A phenylalanine lies exposed on the β-sheet of a bacterial cold-shock protein, with two more beside it and charged residues around the rim. This aromatic patch is the target site for a 93-residue helical minibinder.

Target sequence: MAKGTIKKLVGDRGFGFIQQEDGTDLFFHRSQVMGTDFDSLNEGQAVSYEKARDPRRNKENAEKVTPA

Starting binder: SDVERFRRRMEEFLEKVADPSLRRPEGSPADLSDAMNEIWNTFTRLARMLERGEISAAEANRRRRDFIRRLYRKYPDLPGRAEAEREFLEDDQ

This is the structural model for those sequences.
């Protein structure tokens, strides 16, 4: 599990971006939020997540996003 | 201001691309995530450069147009193409 901070939430559209510990941002969709509702998240909130990676396709997103 | 207008247009574009009512039902969030990461990272970098005075508004808009054209060549099924092309006309104003 990685740790990060919610940088942006677009609640009307159901997605957001997590600022990772390395300073980069990572996309997540509301379907990946676990343990709470997406609408309960706040910008600046600490979260845990799994980084889904496919380096050959440049396909990265955050999965299993949970309140830290 | 030029920065506020640029950021507002960035958010509007992200909202249209991510709109689940505009995606095909068989689409997956994973197919969308690559595009959203590219849009976010590119446009936030451009917005910061514009805010710091490192590029002009005209240059920021030119780079946005070039990126959007490449984006839809890479992801032809992404929604929001018509709205993005309409913004190209606004750049001429």
């Amino acid at each position: 599990m990685a740790k990060g901070t919610i940088k942006k939430l677009v609640g009307d559209r159901g997605f957001g971006f997590i600022q990772q510990e390395d300073g980069t941002d990572l996309f997540f969709h509301r379907s990946q939020v676990m343990g709470t509702d997406f609408d309960s998240l706040n910008e600046g909130q600490a979260v845990s997540y799994e980084k889904a990676r496919d380096p050959r396709r440049n396909k990265e997103n955050a999965e299993k996003v949970t309140p830290a | 201001s030029d920065v506020e207008r640029f950021r507002r247009r960035m958010e509007e574009f992200l909202e249209k691309v991510a709109d689940p009512s505009l995606r095909r039902p068989e689409g997956s969030p994973a197919d969308l995530s690559d595009a959203m990461n590219e849009i976010w990272n590119t446009f936030t970098r451009l917005a910061r450069m514009l805010e710091r005075g490192e590029i002009s508004a005209a240059e920021a808009n030119r780079r946005r147009r070039d990126f959007i054209r490449r984006l839809y060549r890479k992801y032809p099924d992404l929604p929001g193409r018509a709205e993005a092309e309409r913004e190209f006309l606004e750049d001429d104003q």

Every structure here, and every gain, loss or tie in binding, is a computational estimate rather than a measurement. Changes are always to the binder, and each variant is compared with its parent, the best design so far.

## Positions 33 and 40

Ser33 rests against target Phe27 and Asn61, while Trp40 lies against target Lys8, Phe17 and Asp25 and hydrogen-bonds to that aspartate. Might a variant with Ser33 to Ala and Trp40 to Thr be expected to bind more poorly?

Prediction: Yes, far poorer binding is expected, and no reliable bound structure emerges. Threonine probably cannot cover the surface that tryptophan does, though the lost serine hydroxyl may also matter.

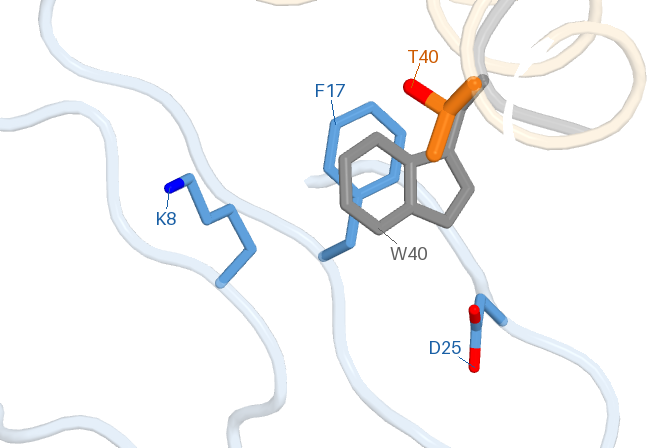
Trp40 to Thr on the parent's pose, with the old side chain gray, the new one orange, and target Lys8, Phe17 and Asp25 blue. Dashes in these pictures mark polar contacts in a single prediction; the text counts only contacts that most of the models share.

## Positions 30, 36, 37 and 38

Met36 covers target Phe15 and Phe27, and Asn37 hydrogen-bonds to the target backbone at Phe27 and Glu60. Ala30 grazes target Lys59, and Glu38 has no regular partner. Are Ala30 to Glu, Met36 to Trp, Asn37 to Arg and Glu38 to Ser bad news for binding?

Prediction: Yes, binding should suffer. The binder's placement is uncertain, but larger residues at 36 and 37 may crowd the aromatic patch and disrupt those hydrogen bonds.

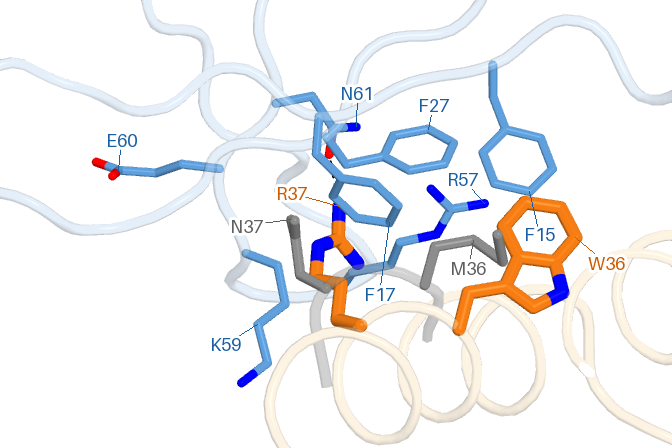
Asn37 to Arg and Met36 to Trp, with target Phe15, Phe27 and Glu60.

## Positions 18 and 34

Ala18 sits on target Phe15, and Asp34 hydrogen-bonds to the target backbone at Lys59 and Glu60. With Ala18 to Arg and Asp34 to Leu, which word fits the binding: stronger or weaker?

Prediction: Weaker. There is no trustworthy structure to inspect. Arginine may be too large for alanine's place, but the two changes cannot be separated here.

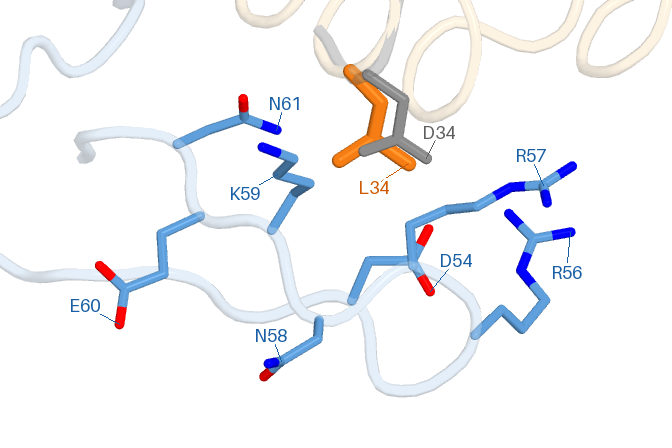
Asp34 to Leu, with target Asn58, Lys59 and Glu60.

## Positions 11, 15, 29 and 36

Glu11 forms a salt bridge with target Lys8, Glu15 touches target Val10 and Arg13, and Met36 covers target Phe15 and Phe27. Pro29 makes no lasting contact. Might Glu11 to Asp, Glu15 to Met, Pro29 to Phe and Met36 to Tyr weaken binding?

Prediction: No; binding should be similar, and the parent stays. Asp11 keeps the salt bridge and Tyr36 covers the same rings. Met15 meets target Asp12 and Arg13, while Phe29 reaches target His29. The changes at 11 and 36 seem to preserve the old roles, and the contacts do not explain why the additions bring no gain.

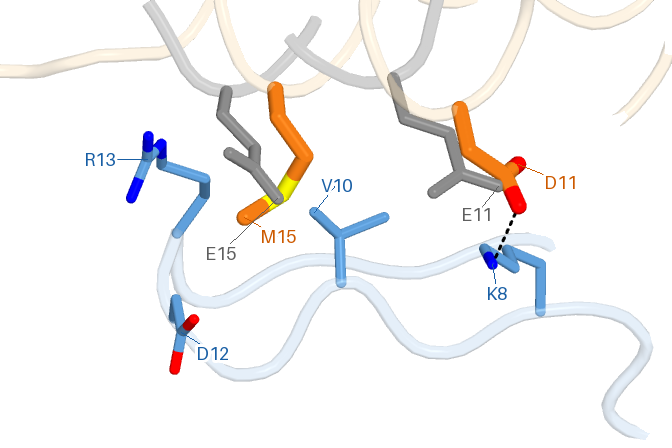
Glu15 to Met and Glu11 to Asp, with target Lys8, Val10, Asp12 and Arg13.

## Positions 15 and 41

Glu15 lies along target Val10 and Arg13, and Asn41 just brushes target Asp25. Frankly, do Glu15 to Asp and Asn41 to Leu spell trouble for binding?

Prediction: Yes, binding is expected to fall, with the docking left unclear. Aspartate has less reach than glutamate and suits a helix less well, while leucine offers a carboxylate no polar partner. Either could contribute.

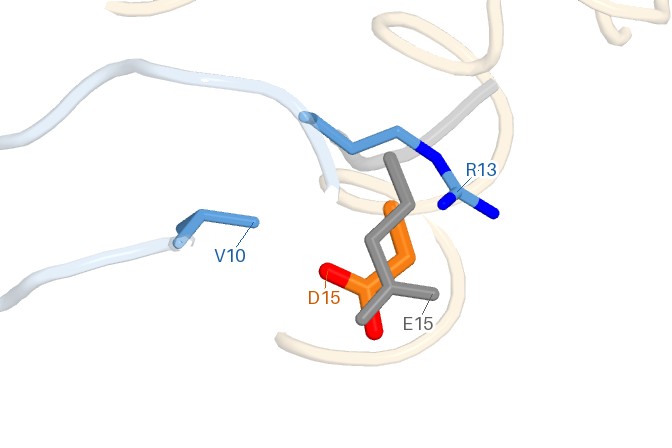
Glu15 to Asp, with target Val10 and Arg13.

## Positions 14, 15, 29 and 31

Leu14 skims target Phe15, Glu15 touches target Val10 and Arg13, Pro29 has no settled partner, and Asp31 forms a salt bridge with target Lys59. Is binding stronger or weaker after Leu14 to Tyr, Glu15 to Pro, Pro29 to Ala and Asp31 to Phe?

Prediction: Weaker, and the complex cannot be modelled with confidence. Proline may distort the binder's first helix, and phenylalanine cannot replace a salt bridge.

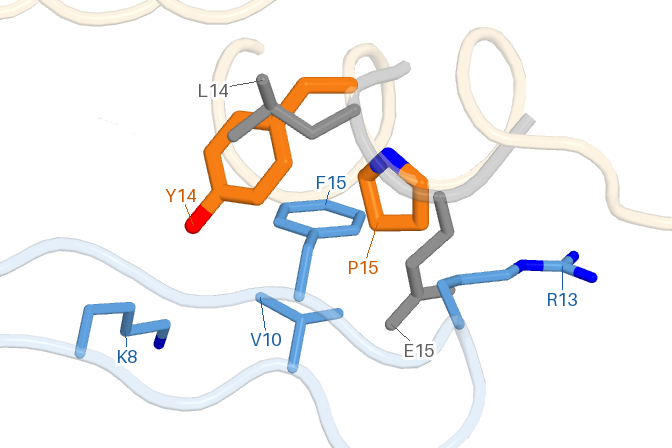
Glu15 to Pro and Leu14 to Tyr, with target Val10, Arg13 and Phe15.

## Positions 11, 23, 48 and 77

Glu11 pairs with the charge of target Lys8, whereas binder Arg23, Arg48 and Asp77 make no consistent target contact. Might Glu11 to Tyr, Arg23 to Gln, Arg48 to Lys and Asp77 to Tyr give poorer binding?

Prediction: No; this variant should bind far better, and all four changes carry forward. Tyr11 lies against target Lys8, and Tyr77 hydrogen-bonds to target Asn58. That asparagine also gains contact with binder Tyr75 and a backbone hydrogen bond with binder Asp34, while binder Leu14 reaches target Phe17. Gln23 remains unengaged, and Lys48 sits near the like charge of target Lys7. A broader hold on the target's Asn58 loop may explain the gain, though no single change can claim it.

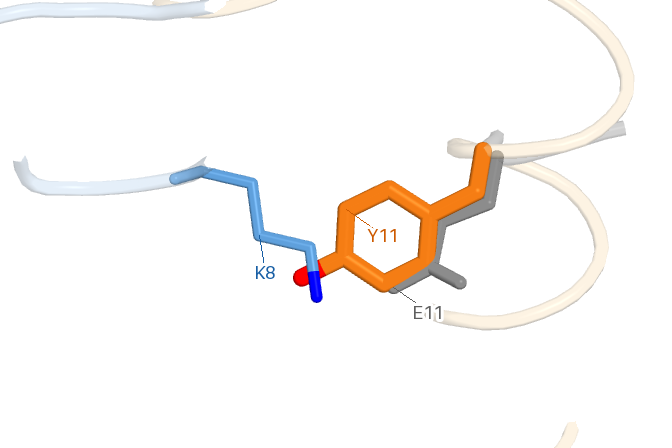
Glu11 to Tyr, with target Lys8.

## Positions 11, 14, 19 and 33

In the new parent, Tyr11 touches target Lys8, Leu14 meets target Phe15 and Phe17, and Asp19 forms a salt bridge with target Arg13. Ser33, against target Phe27 and Asn61, hydrogen-bonds to the backbone of target Glu60. Are Tyr11 to Trp, Leu14 to Ala, Asp19 to Asn and Ser33 to Met bad news?

Prediction: Yes, binding should suffer greatly. No dependable arrangement is found. Alanine probably leaves the rings less covered, and methionine may not fit serine's space.

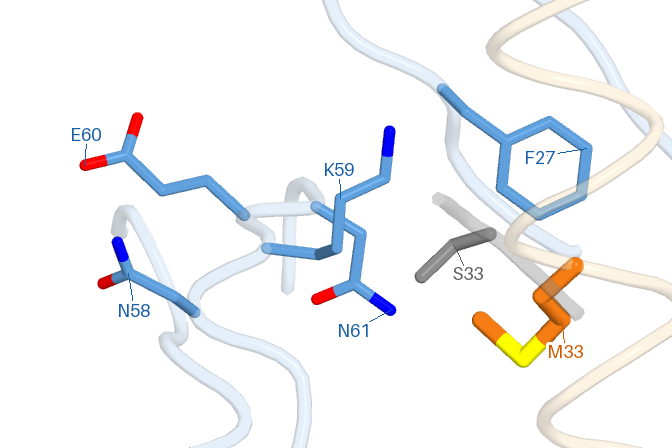
Ser33 to Met, with target Phe27, Glu60 and Asn61.

## Positions 11, 32, 36 and 41

Tyr11 leans on target Lys8, and Met36 on target Phe15 and Phe27. Leu32 and Asn41 only graze target Asn58 and Asp25, respectively. Which describes binding after Tyr11 to Arg, Leu32 to Lys, Met36 to Leu and Asn41 to Asp: stronger or weaker?

Prediction: Much weaker. The geometry is unresolved, but repulsion is plausible, with Arg11 near target Lys8 and Asp41 near target Asp25.

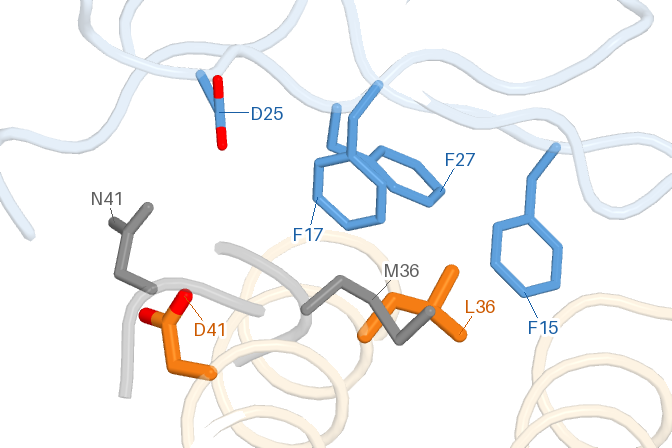
Met36 to Leu and Asn41 to Asp, with target Phe15, Phe17, Asp25 and Phe27.

## Positions 19 and 34

Asp19 pairs with target Arg13. Asp34 touches target Asn58 and Lys59, close to the negative charge of target Glu60. Might the variant with Asp19 to Gln and Asp34 to Leu bind more poorly?

Prediction: No; it should bind better, and it becomes the parent. Gln19 gives up the salt bridge. Leu34 keeps the backbone hydrogen bond to target Asn58 and nestles against that residue and Glu60. Elsewhere, binder Tyr11 reaches target Val10, binder Leu22 meets target His29, and binder Glu15 hydrogen-bonds to the backbone of target Gly11.

Replacing charge repulsion with nonpolar contact probably helps, though neither change is tested alone. Leu34 also appeared in a losing variant, where Arg18 or the different parent may have been responsible.

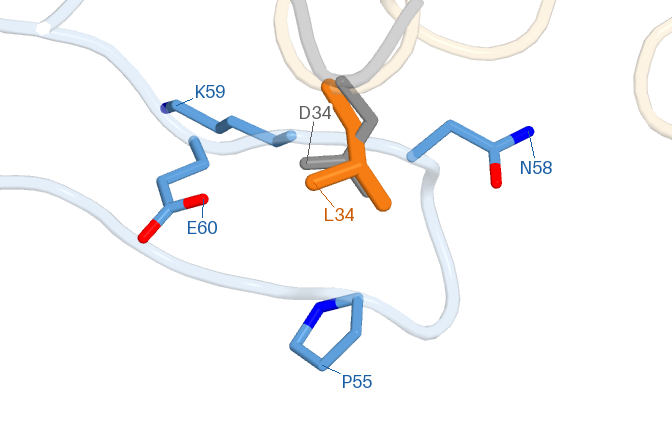
Asp34 to Leu, with target Pro55, Asn58, Lys59 and Glu60.

## Positions 32 and 33

Leu32 brushes target Asn58, while Ser33 tucks against target Phe27 and Asn61 and bonds to the target backbone. Plainly put, do Leu32 to Pro and Ser33 to Met hurt binding?

Prediction: Yes, a large loss is expected, with no convincing bound position. Methionine adds bulk and removes a hydroxyl in what seems a tight spot. Proline may also alter the start of the binder's second helix.

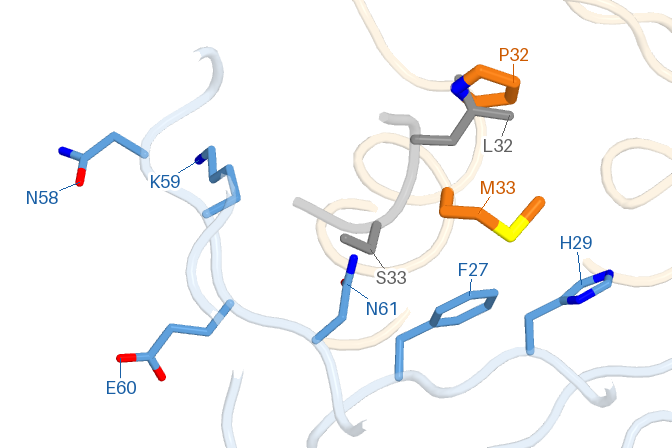
Ser33 to Met and Leu32 to Pro, with target Phe27, Asn58, Glu60 and Asn61.

## Positions 11 and 34

Tyr11 contacts target Lys8 and Val10, and Leu34 contacts target Asn58 and Glu60. Tyr11 to Glu and Leu34 to Asp restore the starting residues. Is binding stronger or weaker?

Prediction: Far weaker. Glu11 regains its salt bridge with target Lys8 but misses Val10. Asp34 touches target Lys59 and loses the backbone bond to Asn58, and binder Glu15 lets go of target Gly11. This suggests that uncharged contact serves better than a carboxylate at one or both positions.

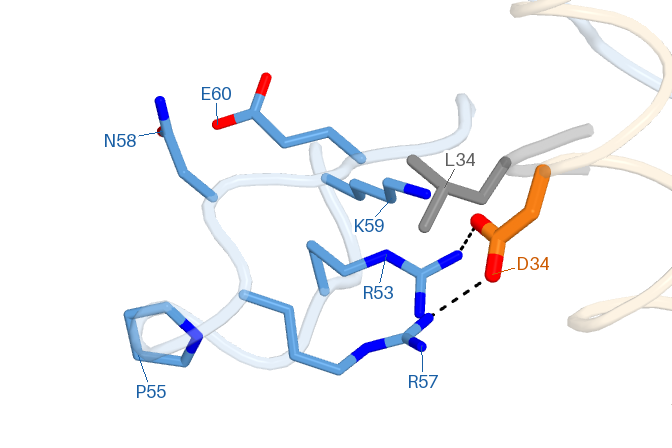
Leu34 to Asp, with target Arg57, Asn58, Lys59 and Glu60.

## Positions 37 and 40

Asn37 bonds to the target backbone at Phe27 and Glu60, and Trp40 spans target Lys7, Lys8, Phe17 and Asp25. Should poorer binding be expected from Asn37 to His and Trp40 to Ile?

Prediction: Yes, much poorer, and the binder cannot be placed reliably. Histidine may not reproduce the amide's hydrogen bonds, and isoleucine has neither a broad ring nor an NH to offer target Asp25.

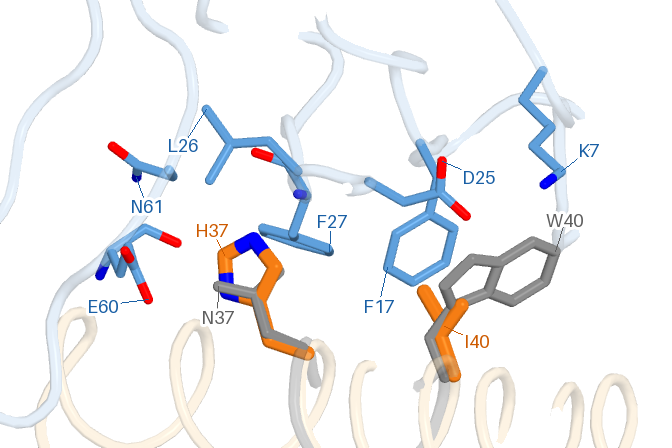
Asn37 to His and Trp40 to Ile on the parent's pose, with target Phe17, Asp25, Phe27 and Glu60.

## Positions 11, 33, 34 and 37

Tyr11 touches target Lys8 and Val10, and Leu34 touches target Asn58 and Glu60. Ser33 and Asn37 both hydrogen-bond to the target backbone. Are Tyr11 to Glu, Ser33 to Ala, Leu34 to Asp and Asn37 to Ser bad news for binding?

Prediction: Yes, binding should drop sharply. The binder shifts, and Glu11 and Asp34 form salt bridges with target Lys8 and Arg57, respectively. Ala33 still meets target Phe27, but it and Ser37 lose the backbone bonds. The changes at 11 and 34 are already costly as a pair, so the share of the other two is unclear.

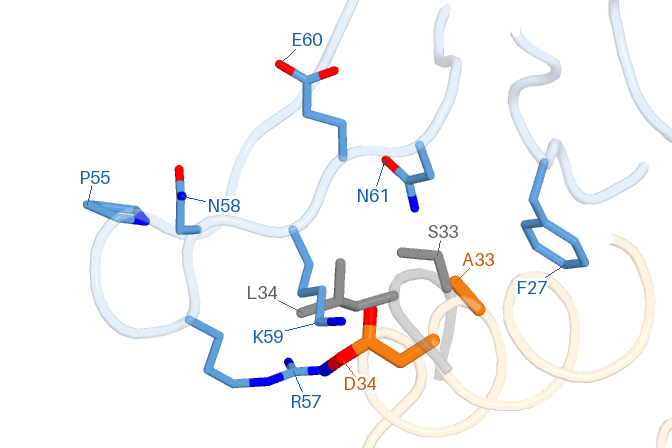
Ser33 to Ala and Leu34 to Asp, with target Phe27, Arg57, Lys59 and Glu60.

## Positions 11, 33, 37 and 40

Tyr11 and Trp40 both touch target Lys8, with Trp40 also bonding to target Asp25. Ser33 and Asn37 engage target Phe27 and Glu60. Which word suits binding with Tyr11 to Ile, Ser33 to Lys, Asn37 to Ser and Trp40 to Ile: stronger or weaker?

Prediction: Weaker by a wide margin, with no credible docking. Losing aromatic surface and hydrogen bonds together probably removes too much of the interface.

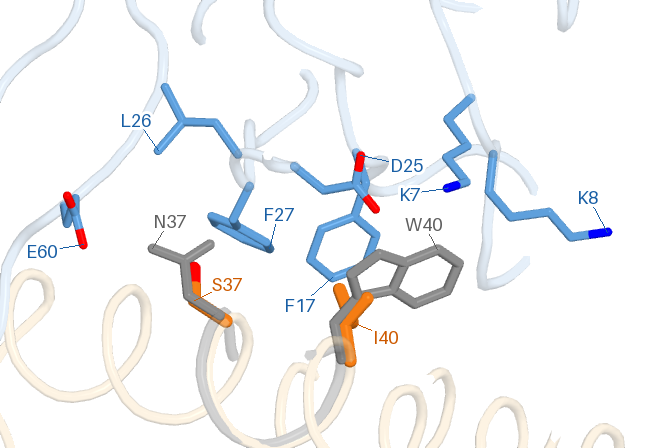
Trp40 to Ile and Asn37 to Ser on the parent's pose, with target Lys8, Phe17, Asp25 and Phe27.

## Positions 14 and 18

Leu14 covers target Phe15 and Phe17, and Ala18 abuts target Phe15. Might Leu14 to Arg and Ala18 to Val make a poorer binder?

Prediction: Yes, far poorer binding is expected, and the new contacts are uncertain. Arginine would bring charge onto a nonpolar patch near target Lys8. Valine, like arginine at 18 earlier, may be too bulky.

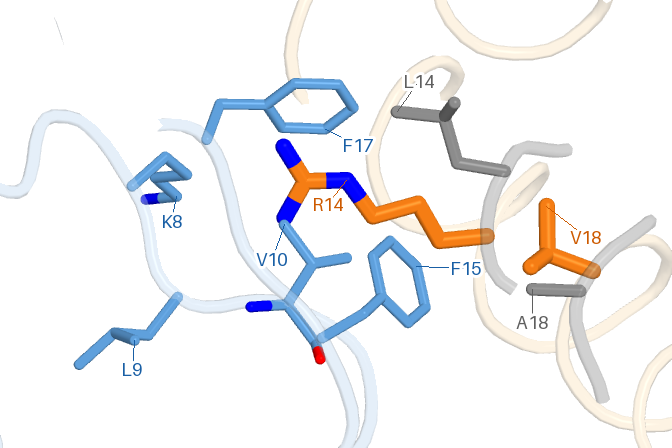
Leu14 to Arg and Ala18 to Val on the parent's pose, with target Lys8, Phe15 and Phe17.

## Positions 19, 34, 37 and 80

Leu34 rests on target Asn58 and Glu60, and Asn37 bonds to the target backbone. Gln19 and Gly80 have no persistent target partners. Honestly, do Gln19 to Asp, Leu34 to Asp, Asn37 to Thr and Gly80 to Pro harm binding?

Prediction: Yes, it should suffer badly. The binder moves, with Asp34 pairing with target Arg57 and Thr37 only skimming target Phe17 and Phe27. Asp19 and Pro80 stay unengaged, and binder Leu14 leaves target Phe15 and Phe17. The new salt bridge apparently cannot repay the lost backbone bonds and ring contacts.

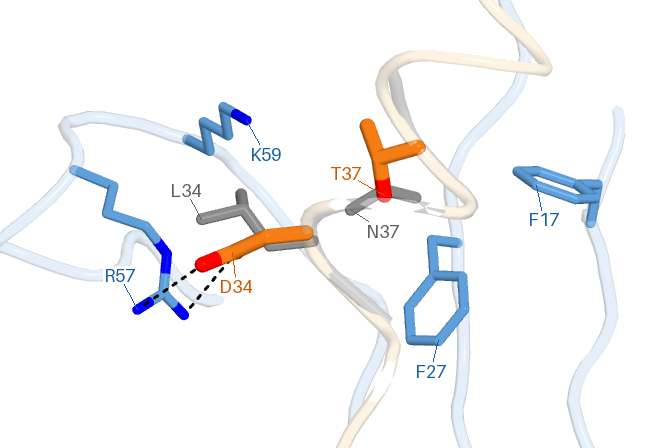
Leu34 to Asp and Asn37 to Thr, with the parent overlaid on the variant's pose beside target Phe17, Phe27, Arg57 and Lys59.

## Positions 34 and 40

Leu34 lies against target Asn58 and Glu60. Trp40 touches target Lys7, Lys8 and Phe17 and hydrogen-bonds to target Asp25. Do Leu34 to Asn and Trp40 to Met make binding stronger or weaker?

Prediction: Much weaker. Asn34 hydrogen-bonds to the target backbone at Asn58 and Glu60. Met40 keeps most of tryptophan's neighbors but loses target Lys8 and the hydrogen bond to Asp25. Binder Glu15 and Ser33 also lose their bonds to the target backbone. A flexible chain probably replaces the indole poorly, though losing leucine may contribute.

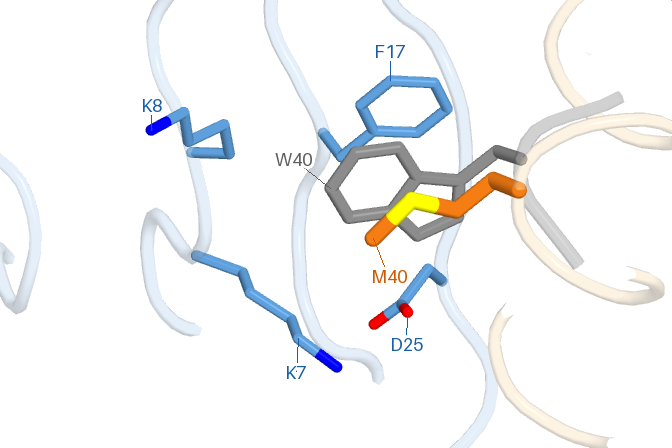
Trp40 to Met, with target Lys7, Lys8, Phe17 and Asp25.

## What does this target want?

The best design combines Glu11 to Tyr, Arg23 to Gln, Arg48 to Lys and Asp77 to Tyr with Asp19 to Gln and Asp34 to Leu. It is predicted to bind far better than the start, with a confidently modelled interface.

Final binder: SDVERFRRRMYEFLEKVAQPSLQRPEGSPADLSLAMNEIWNTFTRLAKMLERGEISAAEANRRRRDFIRRLYRKYPYLPGRAEAEREFLEDDQ

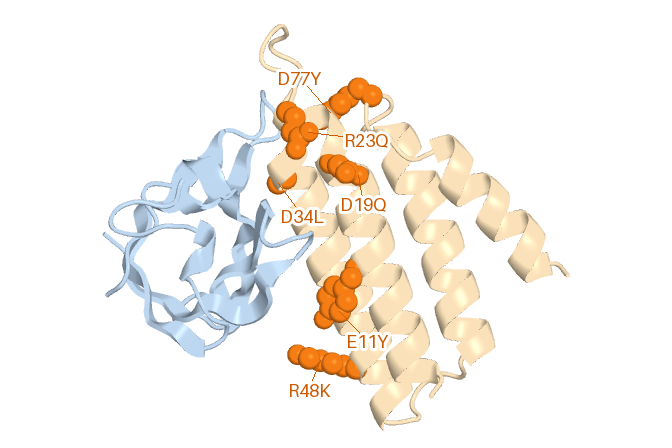
The final complex, with the target pale blue, the binder pale orange, and side chains that differ from the start as orange spheres.

The predictions favor nonpolar cover for target Phe15, Phe17 and Phe27, supplied by binder Leu14, a small Ala18, Met36 and Trp40. Tyrosine appears tolerated at 36. Every variant replacing Trp40, which combines a broad ring with a hydrogen bond to target Asp25, fares far worse. Compact polar residues, binder Ser33 and Asn37, are favored for bonding to the target backbone.

At the rim, the predictions favor uncharged contacts: binder Tyr11 against target Lys8 and Val10, and binder Leu34, Tyr75 and Tyr77 around target Asn58. They disfavor carboxylates at 11 and 34 together, even when salt bridges form. Extra bulk at 18 or 33, charge at 14 and proline in the contacting helices also accompany predicted losses. Because every variant combines changes, these preferences for individual positions remain inferences.